The target is a YjgF-like protein from Rhodotorula.

Target sequence: MPAITAPGAPKPSPYLSSAIQTGNTLYLSGQCGVSPETGEFISGTVGDRTKRAMKNVEAILQAAGMTLADVVSSTIYLSAYTRDFEAMNIAYVESFPRGMTLPARTCIGVAALPKGTDVEISCIAVKQPSKAKL

Starting minibinder sequence: SALLQAIEDEEDWLEFLQAQVRGAKAARESIGGIMEEIRRSPGPRSPEAQQELATLRAAREESREIIVRLQGKIAAARAELARLRAQL

Here is the predicted structure of the unmutated complex.
């Protein structure tokens, strides 16, 4: 199964692909608040890193011919759940166009995330039928 | 009608934003409670406790900034709703 190459998202680590597509389903690796230009975690708040992670998700979706509307499931990992949940949650919701059906979601606290970051988002997307065919 | 649907959508949007403000305010209060618990601990404050307080203070400030941003969106939603209702 071919891996997705997404120029607008950070280069994947050597241990994984950014996404694998099989049929109409796209399985995305977990995305963090990493700049695609520098490969570094951006500074700021958990909200800032959540928005960056969602932009990275969107770039990978775009490379596969999909949009955020195609995301059916997301899993969000927080290293400081109680502290960060509401700020993350608001930034996450703001990343979707108004009126879009939000995906199914799980959010859990974990002991640690890569390089000590605070948020990671993993998604599954399914390509939706074209609205041009009625 | 399309106008009535647009009004209903804007009303739902406003309610959604108001729920987010309530959640952000509750989170800000929860962070404050954690900070107070650390401050009331007996004995000298460790470097780890000092760092935790600084992190919590930054998170509480983020919550304040989020509330301000959401209240701006609420004001915009109320203005749009008034504009739509004037067309009835």
């Amino acid at each position: 199964m071919p891996a997705i190459t997404a120029p607008g998202a950070p280069k994947p680590s050597p241990y994984l692909s950014s996404a694998i597509q099989t049929g109409n389903t796209l399985y995305l690796s977990g995305q963090c608040g990493v700049s695609p230009e520098t490969g570094e975690f951006i500074s700021g708040t958990v909200g800032d890193r959540t928005k960056r992670a969602m932009k990275n998700v969107e770039a990978i979706l775009q490379a596969a011919g999909m949009t955020l509307a195609d995301v059916v499931s997301s899993t969000i990992y927080l290293s400081a759940y109680t502290r960060d949940f509401e700020a993350m949650n608001i930034a996450y919701v703001e990343s979707f166009p108004r009126g879009m059906t939000l995906p199914a979601r799980t959010c859990i606290g974990v002991a640690a995330l890569p390089k000590g970051t605070d948020v990671e988002i993993s998604c599954i997307a399914v390509k939706q039928p074209s609205k041009a065919k009625l | 009608s399309a106008l009535l649907q647009a009004i209903e959508d804007e009303e739902d949007w406003l309610e959604f934003l108001q729920a987010q403000v309530r959640g952000a305010k509750a989170a800000r209060e929860s962070i404050g409670g954690i900070m107070e618990e650390i401050r009331r601990s007996p004995g000298p404050r460790s470097p780890e406790a000092q760092q935790e307080l600084a992190t919590l203070r930054a998170a509480r400030e983020e919550s304040r900034e989020i509330i301000v941003r959401l209240q701006g969106k609420i004001a915009a939603a109320r203005a749009e709703l008034a504009r739509l209702r004037a067309q009835l």

All structures and binding effects are computed, not measured, and may be mistaken.

The first round tests E10Y, which sharply lowers predicted affinity relative to the starting design. Glu10, on the binder's first helix, forms a salt bridge with target Arg98, whereas the tyrosine variant cannot be placed reliably on the target. A neutral ring cannot replace the carboxylate's charge, which suggests that this ion pair helps anchor the helix.

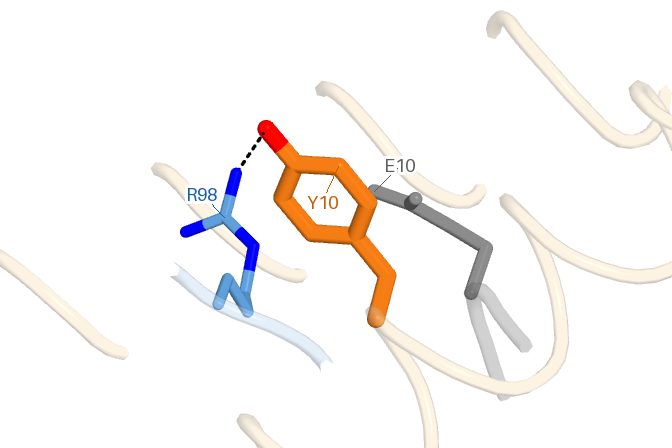
E10Y beside target Arg98, with the old side chain in gray, the new one in orange and the target in blue. The close-ups each come from a single predicted structure, whose polar contacts are dashed; the text follows the consensus of the predictions, so the two can differ.

If R69Y is introduced instead, binding is predicted to weaken. Arg69, on the binder's second helix, pairs with target Glu94 but also lies near the like charge of target Lys51. Tyrosine would remove both the attraction and the repulsion, and it leaves the binding mode uncertain, so the salt bridge is probably worth more than the repulsion costs.

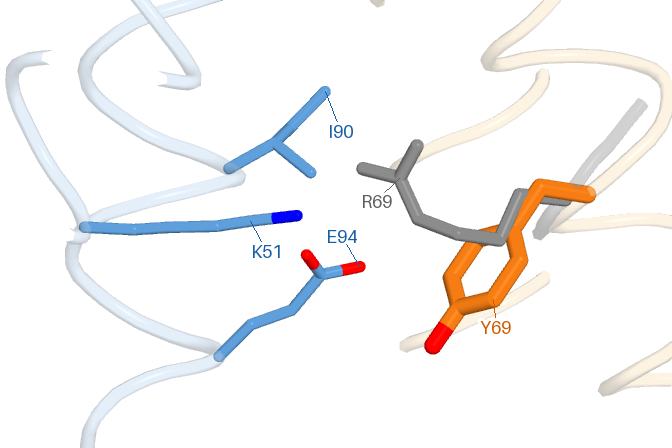
R69Y laid onto the earlier design's pose, with target Lys51, Ile90 and Glu94.

In the third round, Q5R renders the binder neither more nor less potent in its predicted binding. Neither glutamine nor arginine makes a lasting contact with the target from this site early in the first helix, so the added charge apparently has no partner. The starting design remains the current lead.

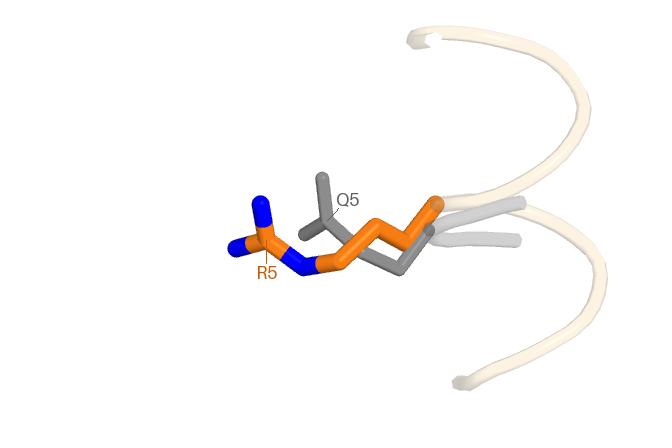
Q5R, with no target residue near enough to be drawn.

For variant W13Y, modelled affinity is similar to that of the current lead. Trp13 of the first helix rests against target Arg98, and tyrosine does the same. Aromatic faces generally suit arginine, and the smaller ring seems sufficient here. The substitution is not carried forward.

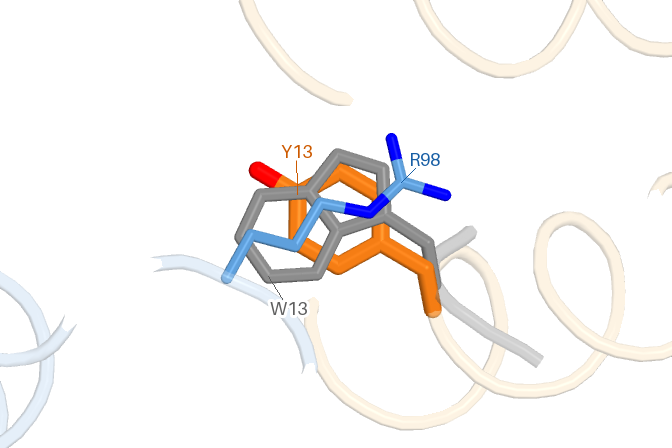
W13Y beside target Arg98.

As a result of A27P, predicted affinity decreases steeply. Ala27 of the first helix sits against target Glu86, but with proline no dependable arrangement of the complex emerges. Proline lacks the amide hydrogen needed for helical hydrogen bonding, so it may distort the helix just where it meets the target.

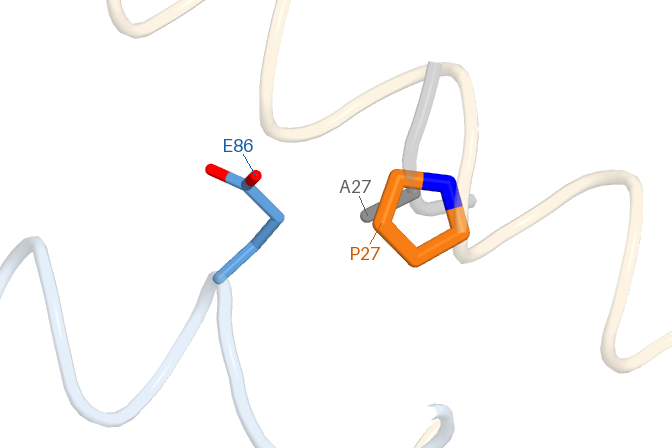
A27P beside target Glu86.

The sixth round introduces T55D, which raises predicted affinity and gives a new current lead. Thr55 of the second helix packs against target Arg83, while the aspartate only grazes it in this model. Closer packing therefore does not explain the gain. A plausible cause is attraction between the new carboxylate and the arginine, which does not require tight contact.

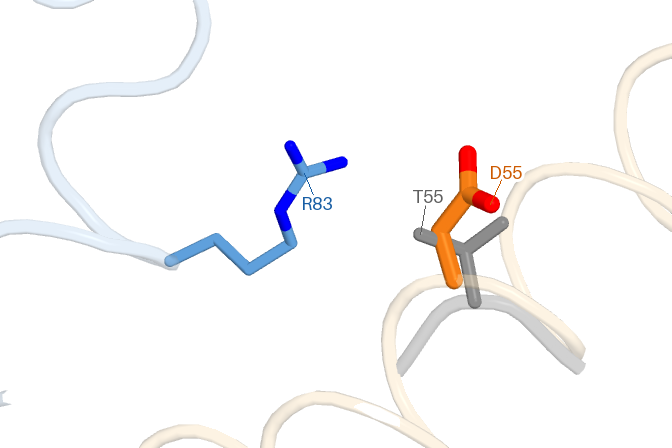
T55D beside target Arg83.

If Q20F is added to this lead, binding is expected to weaken. Gln20 of the first helix lightly brushes target Ile90 and Val93, and phenylalanine packs against both. A ring on two hydrophobic side chains looks favorable, so the contacts alone do not account for the loss. Its rigid bulk may disturb the fit elsewhere.

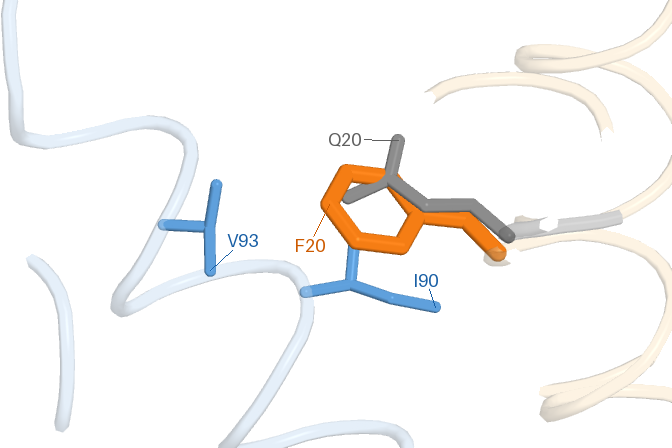
Q20F with target Ile90 and Val93.

At the same position, Q20M leaves the binder about as potent as the current lead in predicted binding. Methionine replaces the glancing contacts of glutamine with packing against target Ile90. A flexible chain may be easier to accommodate than a ring, but the hydrophobic contact brings no evident benefit, and the binder keeps Gln20.

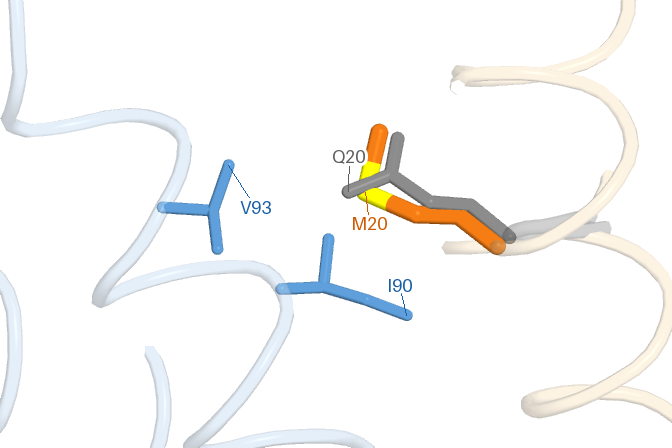
Q20M with target Ile90 and Val93.

Variant G23L has far lower computed affinity than the current lead. Gly23 of the first helix just reaches target Glu86, and the leucine variant has no well-defined position on the target. If even glycine comes within reach of the target, there is probably little room for a branched side chain, particularly a nonpolar one beside a carboxylate.

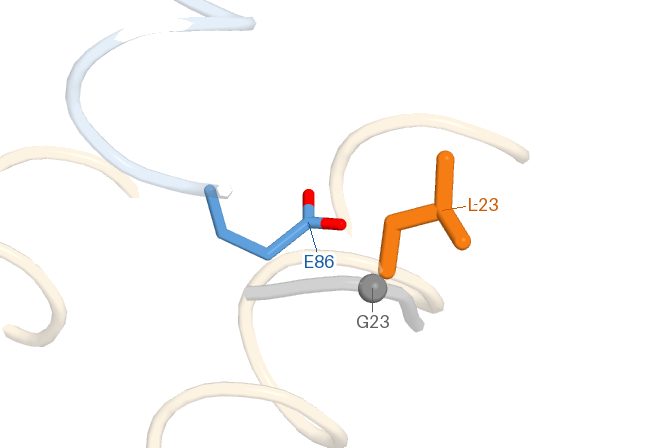
G23L beside target Glu86.

As a result of R69Y, now tested in the design carrying T55D, predicted affinity decreases greatly. Binder Arg69 still bridges to target Glu94 near target Lys51, and its replacement again leaves the complex poorly defined. A loss in both backgrounds strengthens the inference that this salt bridge matters.

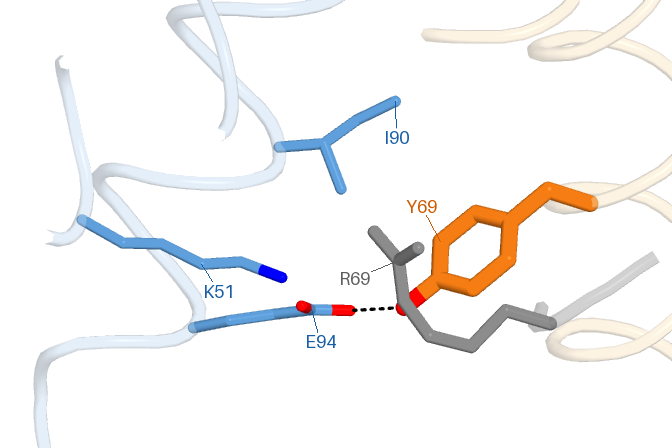
R69Y with target Lys51, Ile90 and Glu94.

The eleventh round tests I31L, which raises predicted affinity. Ile31 of the first helix makes only marginal contact with target Arg83, whereas leucine packs against it. The two side chains are isomers, so the gain likely comes from shape: branching farther from the backbone may fit the arginine better, and generally suits a helix. The current lead becomes I31L+T55D.

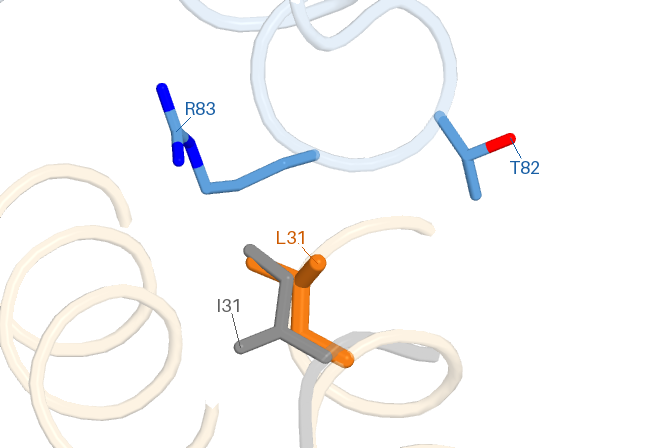
I31L with target Thr82 and Arg83.

If Q20F is introduced into this new lead, modelled binding weakens severely. Binder Gln20 here skims target Glu86, Ile90 and Val93, and phenylalanine again presses against the latter two. As before, the added packing does not explain the loss, although it is consistent with a site too confined for a rigid ring.

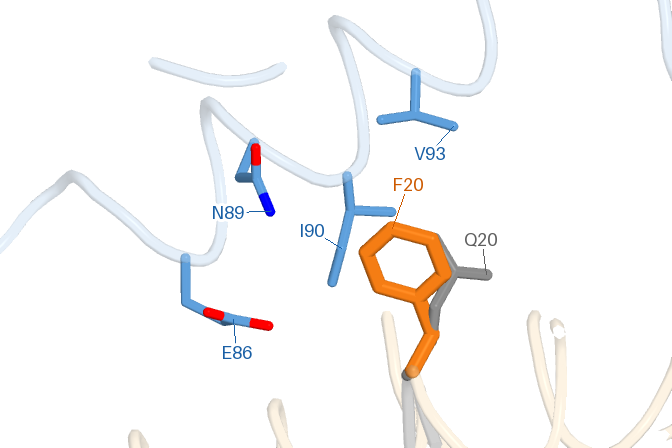
Q20F with target Glu86, Asn89, Ile90 and Val93.

A59G renders the binder much less potent in predicted binding. Ala59 of the second helix packs against target Arg83, and glycine scarcely reaches it. Binder Leu31 and Leu56 also lose their packing against that arginine. One methyl group thus appears to support a cluster of contacts spanning both helices, though glycine's tendency to loosen a helix may contribute.

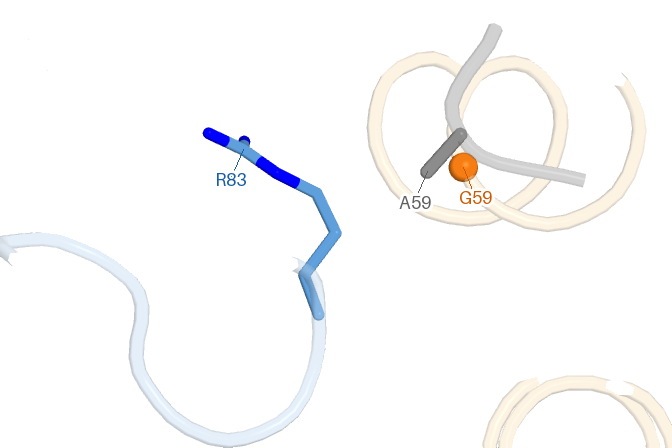
A59G beside target Arg83.

For variant E62M, predicted affinity is far below that of the current lead. Glu62 of the second helix hydrogen-bonds to target Thr45 and the backbone of target Gly47, while lying against target Thr45 and Ala87. With methionine, the binder cannot be positioned with confidence. Methionine offers similar length without the carboxylate, which points to the hydrogen bonds as the important loss.

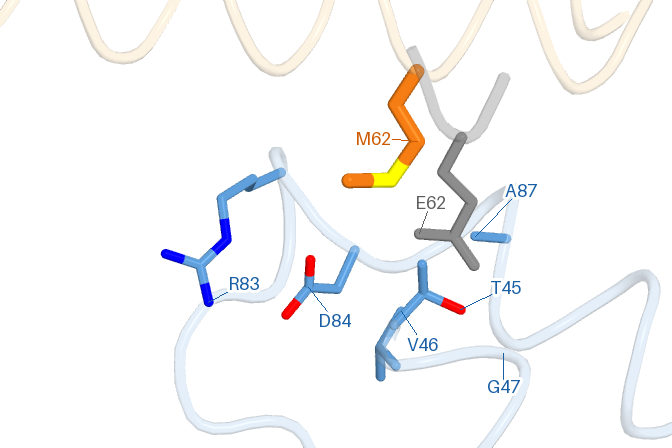
E62M with target Thr45, Val46, Gly47, Arg83, Asp84 and Ala87.

As a result of F16Y, computed affinity drops sharply. Phe16 of the first helix packs against target Val93, a contact that tyrosine hardly maintains. The only chemical difference is a hydroxyl group, which may be costly to bury beside a nonpolar side chain or may push the ring out of place.

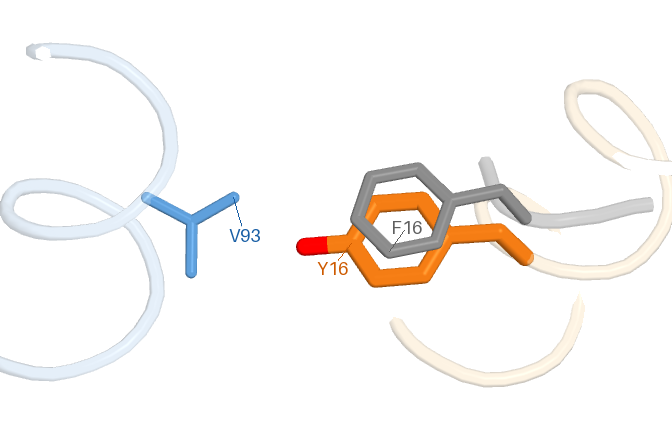
F16Y beside target Val93.

The sixteenth round introduces S63L, which raises predicted affinity and is retained. Ser63 of the second helix has no persistent contact with the target, while leucine reaches target Glu86 and Ala87. The larger side chain probably fills unused space, covering the alanine's methyl group and the aliphatic part of the glutamate.

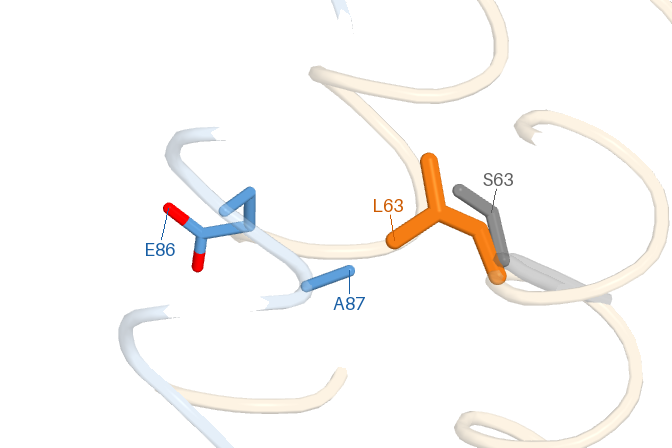
S63L with target Glu86 and Ala87.

The best design in the series is I31L+T55D+S63L, which has a confidently modelled interface and is predicted to bind far better than the starting design.

Final sequence: SALLQAIEDEEDWLEFLQAQVRGAKAARESLGGIMEEIRRSPGPRSPEAQQELADLRAAREELREIIVRLQGKIAAARAELARLRAQL

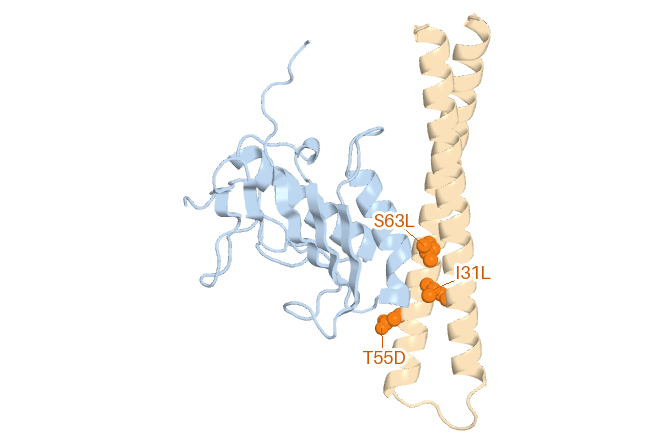
The whole final complex, with the target in pale blue, the binder in pale orange and the side chains that differ from the start as orange spheres.

Taken together, the predictions favor a binder that surrounds target Arg83 with Leu31, Ala59 and Asp55, the last of which both packs against it and forms a salt bridge in the final model. They also favor complementary charges elsewhere, with binder Glu10 facing target Arg98 and binder Arg69 and Lys73 facing target Glu94. Target Arg98 additionally makes a backbone hydrogen bond with binder Asp9 and accepts either tryptophan or tyrosine at binder position 13. At binder position 62, the preference is for a carboxylate that can hydrogen-bond to the target's Thr45 and Gly47.

The favored nonpolar contacts are binder Phe16 on target Val93, binder Ala27 on target Glu86, binder Leu63 on target Glu86 and Ala87, and binder Ile66 on target Ala87 and Ile90. The roles of binder Asp9, Ile66 and Lys73 rest on the modelled structure alone, since none is varied.

Within the binder, the predictions argue against giving up the charges at positions 10, 62 and 69, adding a hydroxyl to Phe16, placing phenylalanine at 20 or leucine at 23, and putting proline at 27 or glycine at 59. Added hydrophobic bulk is expected to help where there appears to be room for it, as at position 63, while the first helix around positions 20 and 23 seems better served by flexible or small residues.